Engineer: The target is a DUF1851 domain-containing protein from Pseudomonas: MLHVFFKYVVEKHGTPDKSTPLNSHELQNIRQVFPENLVGFYQEYGRCVLRQGRLQMCHPMDLQKILKLVLKSDSDISHENSYAFAYFSFGDIYFYNNRYGCGSIELLTGKIFNNDLTSSAETSPLIGHTVFMPFSLSDESLDLTDHLGKALFKKATNKYGELNIGECFGFVPALGLGGEIRY

The starting nanobody, numbered sequentially along its chain, is: QVQLQESGGGLVQAGGSLRLSCAVSGSSVDDYLMGWYRQAPGKQREFVASIFFGGYTEYRDSVKGRFTISRDNAKNTVYLQMNSLKPEDTAVYYCNALDMGPSRGPRAYFYWGQGTQVTVSS

A model of the two together, with the target as the first chain:
């Protein structure tokens, strides 16, 4: 069942532009690591392209090698149980950690960002709500700008075409994101 | 910077009502997932209610039908209307704001108020 927040997202931004269902094994993996609100989205849409390509949902195994590599270099062992669920058209990764909630990785800089939730047993709804973060971002926030402040997503889409599932735009070779790199 | 100030707590008999207010300053209440949490002495803080973008709400099961969260954008304030209060509702009530990215920033921010005491006598 789609969570009420995701119903709002679909009302505001439309259904996914492209989607591929998860198989039963992939759904089993999802249920083991993500909050139920996010599981409901995967059950409905699977891997998908949102907002004309600005954001994509992925299976955590699609990006697990990259995620572990980046988080291993961070000396904070609190990132141990982190799983990617979405990424930005220019490669930033959104991940969920069952202790710290949603965080992100800026691939171009290697910077890691997360929420610092000191957990109690009764904070789980708050932690689970953090997965809504990338879906709440404006089109401007899901974009980059050039040195003159001009938005890049439409320029990239016009130049290279729409993103397919598993693709992102890159300024350098992408680190194992799958699909075709369009630069 | 966002600041949250709760008010409206107090002493009330079981079966009574209170309305808590959370005044938001430094930003628009529309920019946040707003919620109420509570903490009784010696216990961990627990979820009570939240109001999502578009006005959708979520409640802890034990308060469904008795508590109502609402938002007044003109006053930049979130409310918790608490009816049919029970002694087990006694706690400090905290307003919470989750900033889920007004821009492509480094992380979400959690903001907490200082709390307001609610005491329900039997």
């Amino acid at each position: 069942m789609l969570h009420v927040f995701f119903k709002y997202v679909v009302e505001k931004h439309g259904t996914p532009d492209k989607s591929t269902p998860l198989n039963s094994h992939e759904l089993q993996n999802i249920r083991q690591v993500f909050p139920e609100n996010l599981v409901g989205f995967y059950q409905e849409y699977g891997r998908c392209v949102l907002r004309q390509g600005r954001l994509q949902m992925c299976h955590p195994m699609d990006l697990q090698k990259i995620l572990k590599l980046v988080l291993k270099s961070d000396s904070d062992i609190s990132h141990e149980n982190s799983y990617a669920f979405a990424y930005f058209s220019f490669g930033d990764i959104y991940f969920y950690n069952n202790r710290y909630g949603c965080g992100s990785i800026e691939l171009l800089t290697g910077k890691i960002f997360n929420n610092d939730l000191t957990s109690s047993a009764e904070t789980s709804p708050l932690i689970g709500h953090t997965v809504f973060m990338p879906f709440s971002l404006s089109d401007e926030s899901l974009d980059l700008t050039d040195h003159l402040g001009k938005a890049l997503f439409k320029k990239a889409t016009n130049k290279y075409g729409e993103l397919n599932i598993g693709e992102c735009f890159g300024f350098v070779p992408a680190l194992g994101l799958g699909g075709e790199i369009r630069y | 910077q966002v600041q949250l100030q709760e008010s409206g707590g107090g002493l009330v008999q079981a079966g009574g009502s209170l309305r808590l207010s959370c005044a938001v300053s430094g930003s628009s209440v529309d920019d946040y997932l707003m919620g109420w949490y509570r903490q009784a002495p010696g216990k961990q803080r627990e979820f009570v209610a939240s109001i999502f973008f578009g006005g959708y709400t979520e409640y802890r099961d034990s308060v469904k039908g008795r508590f109502t969260i609402s938002r007044d954008n003109a006053k930049n304030t979130v409310y918790l209307q608490m009816n049919s209060l029970k002694p087990e509702d006694t706690a400090v009530y905290y307003c919470n704001a989750l900033d889920m990215g007004p821009s492509r920033g480094p992380r979400a921010y959690f903001y907490w108020g200082q709390g307001t005491q609610v005491t329900v006598s039997s």

Analyst: Every binding outcome here comes from evaluating a predicted structure, so structures and outcomes alike are computed rather than measured.

Engineer: Binder Glu58, in CDR2, hydrogen-bonds to target His129. Is Glu58Tyr worth synthesizing if my goal is tighter binding?

Analyst: No, it is predicted to bind far worse, and the mutant cannot be placed reliably on the target. A bulky, neutral ring is probably a poor substitute for a carboxylate beside that histidine. Glu58 stays.

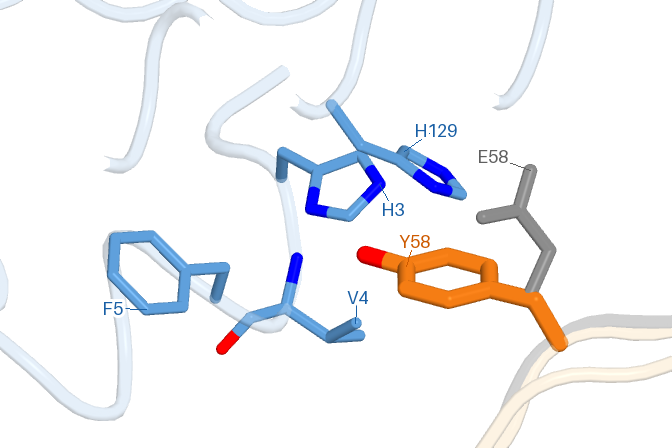
Glu58Tyr overlaid on the parent pose, with the old side chain gray, the new one orange, and target His3, Val4, Phe5 and His129 blue. Dashes in these pictures mark polar contacts in a single prediction; the text counts only contacts that most of the models share.

Engineer: Gly105, in CDR3, has no consistent contact with the target. Is Gly105Asn predicted to bind more strongly?

Analyst: Yes, predicted binding is stronger, and this becomes the parent sequence. The asparagine hydrogen-bonds to target Ser104 and rests against Phe113. Binder Arg104 also gains a backbone hydrogen bond to target Tyr94, and binder Ala108 meets target Met133. A side chain here likely reaches surface that glycine leaves unused.

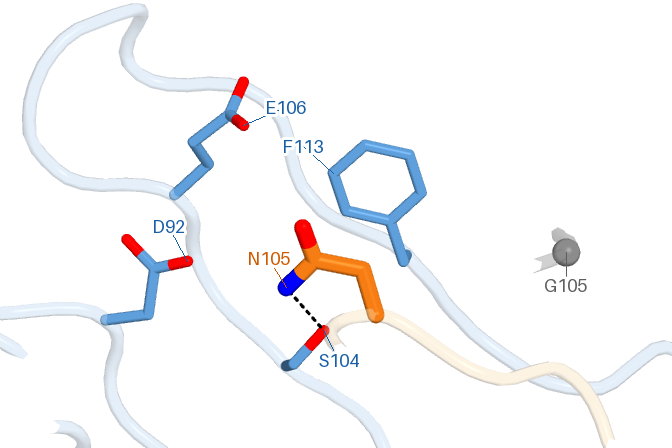
Gly105Asn beside target Asp92, Ser104, Glu106 and Phe113, with the earlier binder overlaid on the new pose.

Engineer: In CDR3, Arg104 forms a salt bridge with target Asp92, touches Phe88 and makes that backbone bond to Tyr94. Assume Arg104Met is introduced. Is binding predicted to drop?

Analyst: Yes, it is predicted to drop sharply, with no dependable binding arrangement. Methionine is long and flexible but uncharged, so losing the salt bridge probably contributes.

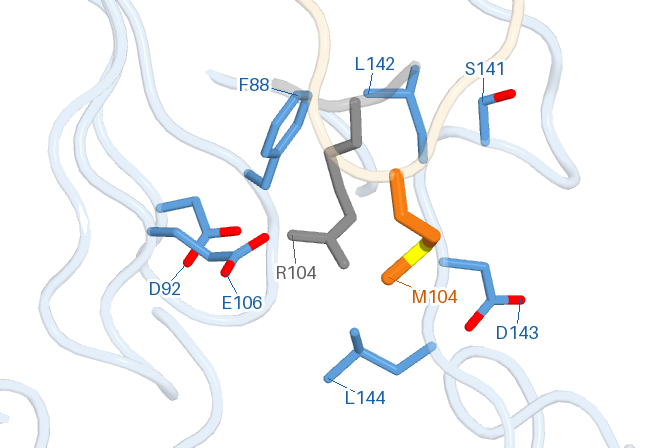
Arg104Met among target residues including Phe88, Asp92, Ser141 and Asp143.

Engineer: Phe110, also in CDR3, lies against target Leu117, Thr123, Leu126 and Thr130. Is Phe110Leu worth making for tighter binding?

Analyst: No, it is expected to bind worse. Of those partners, leucine keeps only Leu126, which suggests it is too small to span the patch. Binder Arg104 gains contacts with target Leu137, Leu142 and the Asp143 backbone, but they do not compensate.

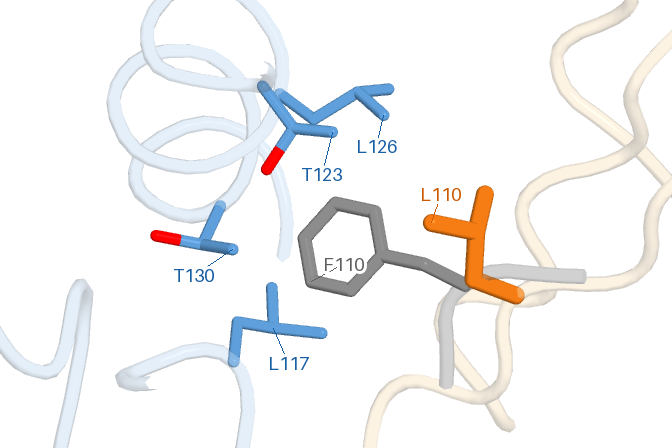
Phe110Leu with target Leu117, Thr123, Leu126 and Thr130.

Engineer: Binder Asn105 has its hydrogen bond to target Ser104 and its contact with Phe113. Does Asn105Leu look like a stronger binder?

Analyst: No, predicted binding is comparable, so Asn105 stays. Leucine gives up the hydrogen bond but touches target Asp92, Glu106 and Phe113. Since both side chains reach Phe113, filling this space may matter more than that particular bond.

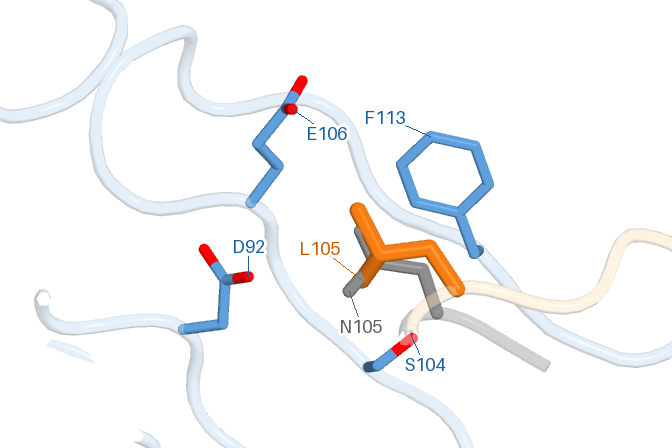
Asn105Leu with target Asp92, Ser104, Glu106 and Phe113.

Engineer: Back at binder Phe110, on the target patch around Leu117 and Leu126, suppose we introduce Phe110His. Does predicted binding fall?

Analyst: Yes, it is predicted to fall. Histidine holds no stable contact with the target, and binder Ala108 loses target Met133, although binder Arg104 and Tyr109 pick up target Ser141 and Asp116, respectively. A smaller, more polar ring seems poorly matched to the two leucines.

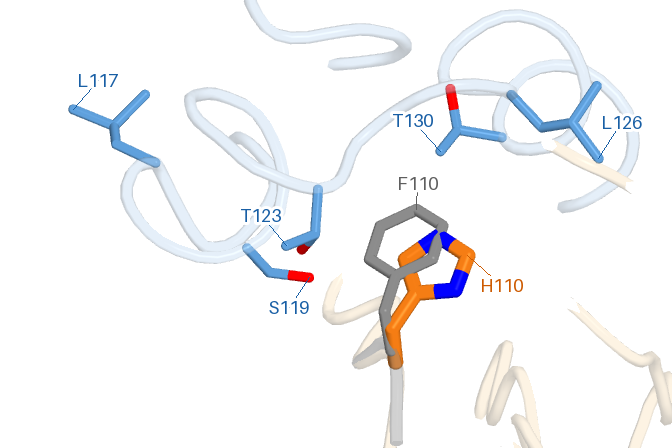
Phe110His with target Leu117, Ser119, Thr123, Leu126 and Thr130.

Engineer: Thr57, in CDR2, only grazes target Val4. Would Thr57Glu be worth synthesizing to improve affinity?

Analyst: Probably not; modelled binding looks unchanged. Glutamate also just brushes Val4, so this position seems too peripheral for the added charge to matter. Binder Leu33 and Phe47 gain contact with target His129 without evident benefit, and the change is left out.

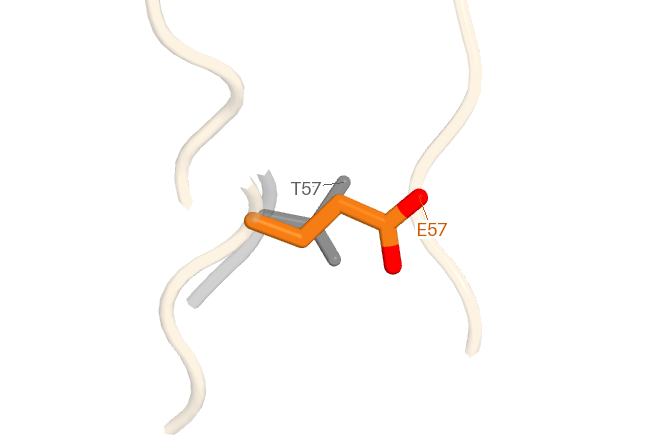
Thr57Glu, with no target residue near enough to be drawn.

Engineer: Phe53, in CDR2, sits against target Phe5 and Tyr8. Is Phe53Tyr expected to bind more tightly?

Analyst: No, it appears comparable in the prediction. Tyrosine meets the same aromatic pair, so the ring probably does the work while the hydroxyl adds little. The parent sequence keeps Phe53.

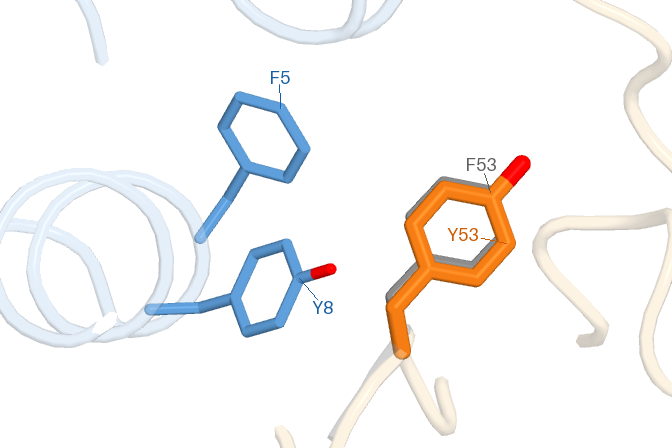
Phe53Tyr with target Phe5 and Tyr8.

Engineer: Its CDR2 neighbor Phe52 contacts target His3, Val4, Phe5 and Phe132. With Phe52Glu, is binding predicted to drop?

Analyst: Yes, the predicted drop is large, and the mutant has no trustworthy placement on the target. The likely problem is putting a charge into a mostly hydrophobic patch, where it would shed water with little in return.

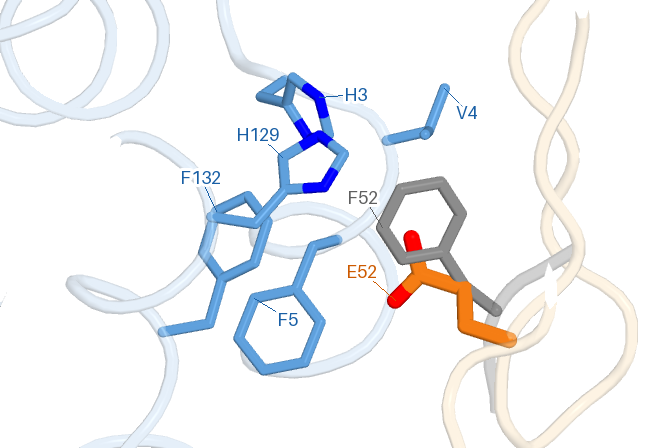
Phe52Glu overlaid on the parent pose, with target His3, Val4, Phe5, His129 and Phe132.

Engineer: In CDR3, Gly101 lightly brushes target Leu137, while Arg104 engages target Phe88, Asp92 and Tyr94. Is Gly101Arg/Arg104Ile worth making for tighter binding?

Analyst: No, it is predicted to bind far worse. Neither new residue keeps a steady hold on the target. Binder Pro102 gains target Leu137 but loses its backbone bond to Ser141, while binder Asn105 and Pro106 lose target Ser104 and Met133, respectively. The loop seems to be unseated, though this mutant alone cannot apportion blame between the changes.

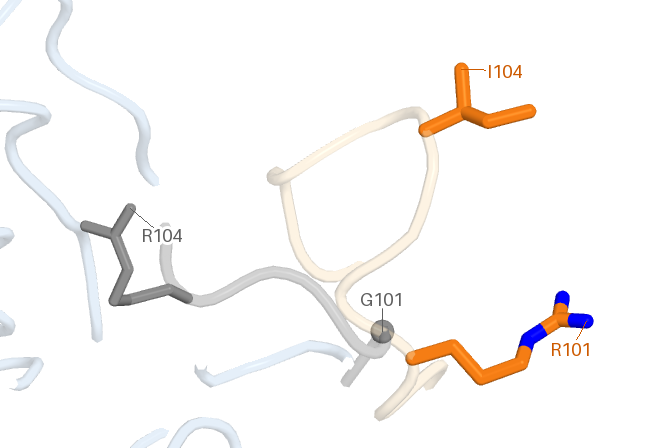
Gly101Arg/Arg104Ile, with the earlier binder overlaid on the new pose and no target residue close enough to draw.

Engineer: Tyr56, in CDR2, touches target Val4, Tyr8 and Glu11, and hydrogen-bonds to that glutamate. Is Tyr56Met predicted to bind more strongly?

Analyst: No, computed binding is similar, and the change is not kept. Methionine retains only Tyr8, while binder Arg104 gains target Ser141 and binder Asn105 hydrogen-bonds to target Asp92. The bond to Glu11 may be dispensable, or those gains may offset its loss.

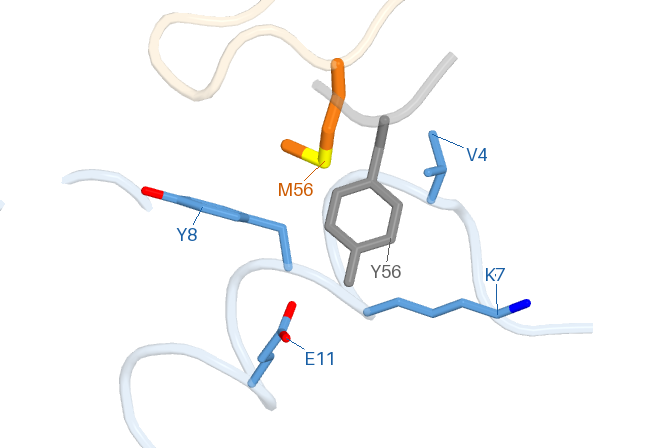
Tyr56Met with target Val4, Lys7, Tyr8 and Glu11.

Engineer: Assume Arg104Ile is introduced alone, replacing the binder arginine that meets target Phe88, Asp92 and Tyr94. Is binding expected to weaken?

Analyst: Yes, it is predicted to weaken. Isoleucine keeps Phe88 and the backbone bond to Tyr94, and adds target Leu142, but cannot form the salt bridge. Both uncharged replacements fare worse than arginine, which points to the charge pairing with Asp92. The steeper loss in the double mutant suggests Gly101Arg does additional harm there.

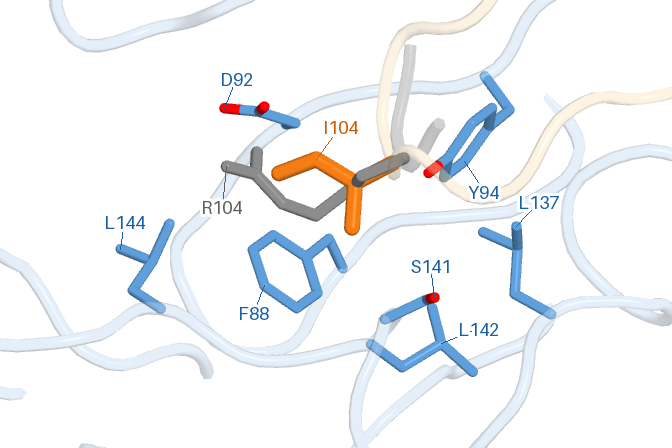
Arg104Ile among target residues including Phe88, Asp92, Tyr94 and Leu142.

Engineer: Leu98, in CDR3, rests on target His129. If I want tighter binding, is Leu98Phe worth synthesizing?

Analyst: Yes, likely worth it: predicted binding improves, and the change joins Gly105Asn in the parent sequence. Phenylalanine keeps His129 and extends to target Thr130 and Met133, so the broader ring probably covers this helix more fully. Binder Met100 also gains target Ser136, and binder Arg104 hydrogen-bonds to the backbone of target Asp143.

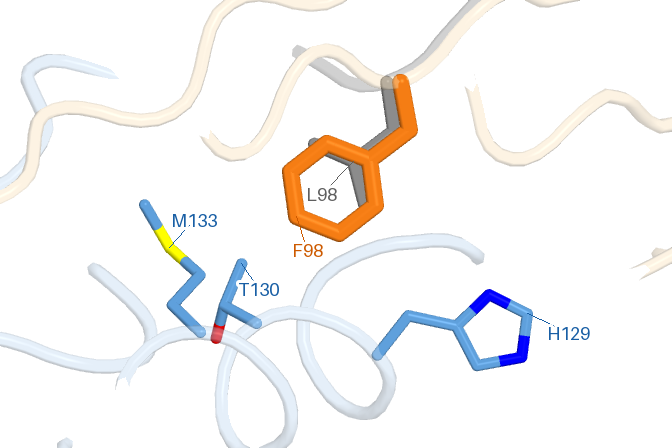
Leu98Phe with target His129, Thr130 and Met133.

Engineer: Nearby in CDR3, Met100 nestles among target Phe5, Phe132, Met133 and Ser136. Is Met100Leu predicted to hold the target more strongly?

Analyst: No, it is predicted to bind more weakly. Leucine has the same partners, so its own contacts do not explain the result. Its branched shape may shift the fit, since the hydrogen bonds from binder Glu58 to target His129 and from binder Asn105 to target Ser104 disappear.

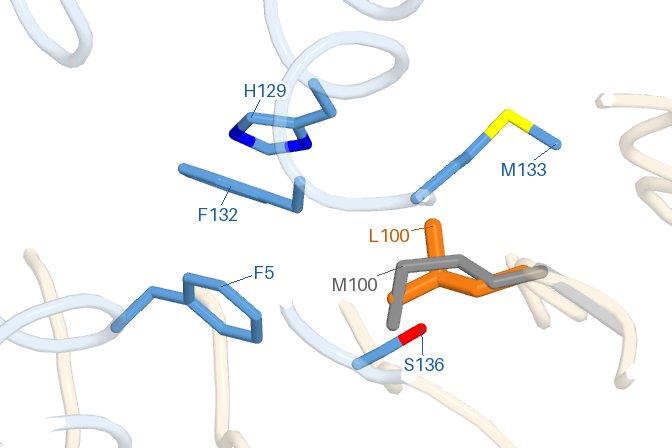
Met100Leu with target Phe5, His129, Phe132, Met133 and Ser136.

Engineer: Binder Tyr56 now lies against target Val4, Lys7 and Tyr8, still hydrogen-bonded to Glu11. Suppose Tyr56Gly removes the side chain. Does predicted binding drop?

Analyst: No, it is predicted to stay level. Glycine merely skims Val4, and binder Arg104 gains a hydrogen bond to the backbone of target Ser141. Together with the methionine mutant, this suggests the tyrosine contributes little overall despite its contacts. The parent sequence is unchanged.

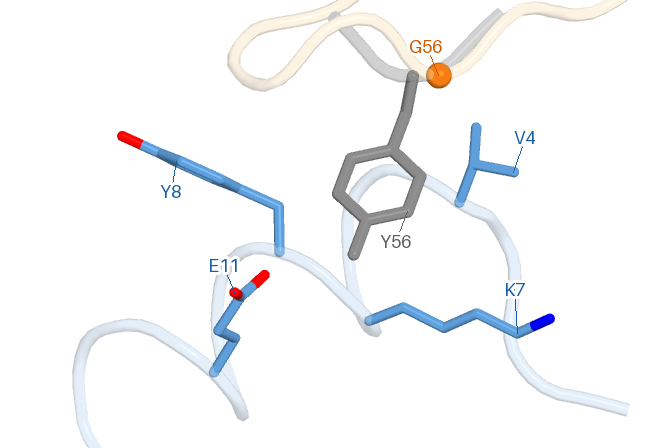
Tyr56Gly with target Val4, Lys7, Tyr8 and Glu11.

Engineer: Binder Gly101 has only its glancing contact with target Leu137. Is Gly101Asn a worthwhile synthesis for higher affinity?

Analyst: No, it is expected to bind far worse. Asparagine scarcely reaches target Ser138 and Ser141, while binder Phe98, Met100 and Asn105 lose target Thr130, Met133 and Ser104, respectively. Glycine may permit a backbone shape or close approach that the loop needs, which would also fit the Gly101Arg/Arg104Ile result.

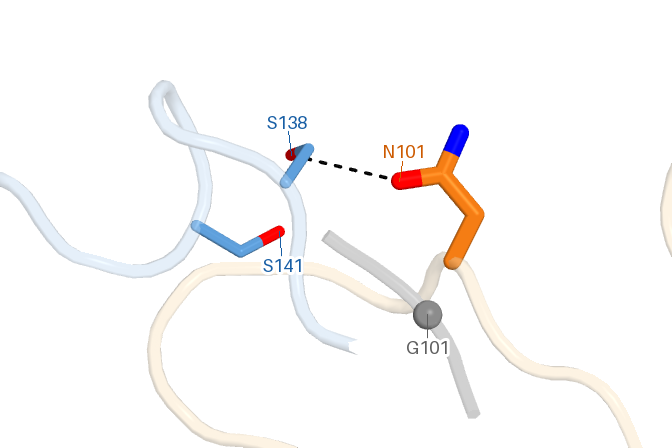
Gly101Asn near target Ser138 and Ser141, with the earlier binder overlaid on the new pose.

Engineer: Binder Phe110 currently touches target Leu117 and Leu126. Is Phe110Tyr predicted to be the stronger binder?

Analyst: No, it appears weaker in the prediction. Tyrosine keeps both leucines and adds target Thr123. However, binder Phe98 trades target Thr130 and Met133 for Leu126, and binder Glu58 loses its bond to target His129. Accommodating the hydroxyl may disturb the surrounding fit.

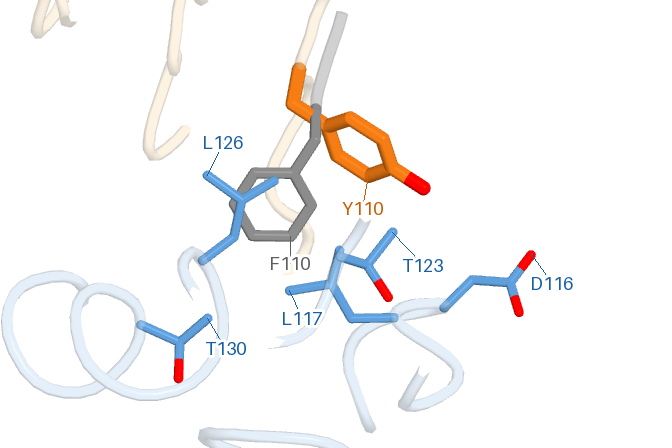
Phe110Tyr with target Asp116, Leu117, Thr123, Leu126 and Thr130.

Engineer: Binder Phe52 contacts target His3, Val4, Phe5 and Phe132, and binder Tyr56 contacts target Val4, Lys7, Tyr8 and Glu11. Assume Phe52Val/Tyr56Gly is introduced. Is binding predicted to drop?

Analyst: No, it's predicted to rise, and both changes enter the parent sequence. Valine keeps Val4 and Phe5, while glycine only brushes Val4. Binder framework residue Phe47 gains target His129, and binder Met100 loses target Ser136. Because Tyr56Gly alone is neutral, Phe52Val appears to supply the gain, though it may depend on the glycine. A smaller hydrophobic side chain might let the binder settle better, but the contacts do not establish that.

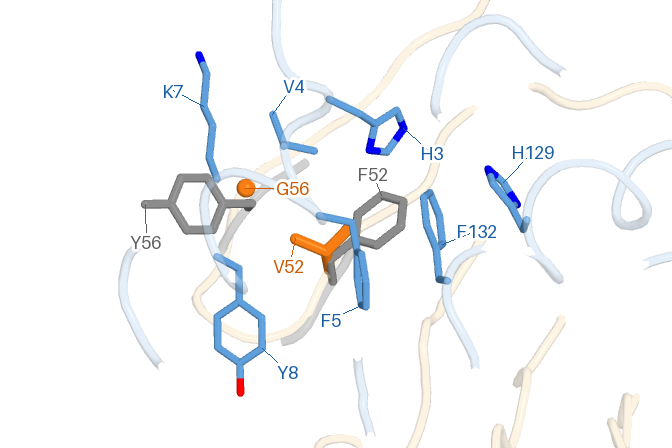
Phe52Val/Tyr56Gly with target His3, Val4, Phe5, Lys7, Tyr8, His129 and Phe132.

Engineer: Which design comes out best overall?

Analyst: The one carrying Phe52Val/Tyr56Gly/Leu98Phe/Gly105Asn, which has a confidently modelled interface and is predicted to bind far better than the start: QVQLQESGGGLVQAGGSLRLSCAVSGSSVDDYLMGWYRQAPGKQREFVASIVFGGGTEYRDSVKGRFTISRDNAKNTVYLQMNSLKPEDTAVYYCNAFDMGPSRNPRAYFYWGQGTQVTVSS

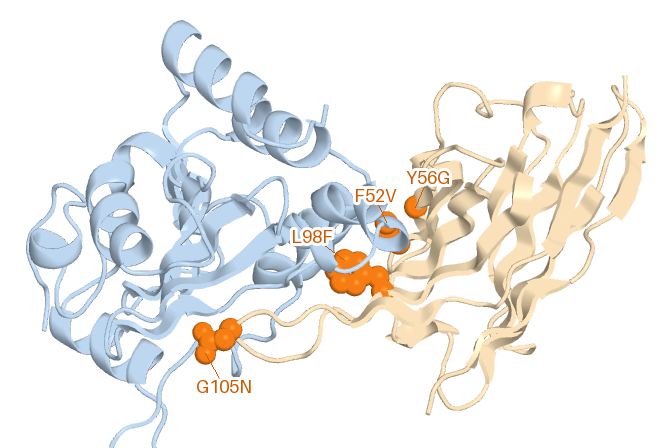
The whole final complex, with the target pale blue, the binder pale orange and the side chains that differ from the start as orange spheres.

Engineer: What does this target want from a binder?

Analyst: The predictions favor well-fitted hydrophobic side chains in CDR3: Phe98 against target His129, Thr130 and Met133, Met100 against target Phe5, Phe132 and Met133, and Phe110 against target Leu117 and Leu126. In the same loop, they favor Arg104 to pair with target Asp92, glycine at 101, and a side chain at 105, asparagine or leucine, that reaches target Phe113.

In CDR2, they favor Glu58 for hydrogen bonding to target His129, an aromatic ring at 53 against target Phe5 and Tyr8, and a nonpolar residue at 52, with valine alongside Gly56 doing best. Binder positions 56 and 57 tolerate the replacements tried.

They argue against a negative charge at binder position 52, tyrosine at 58, an uncharged residue at 104 or added bulk at 101. Even conservative changes, such as leucine at 100 or leucine, histidine or tyrosine at 110, are predicted to weaken binding.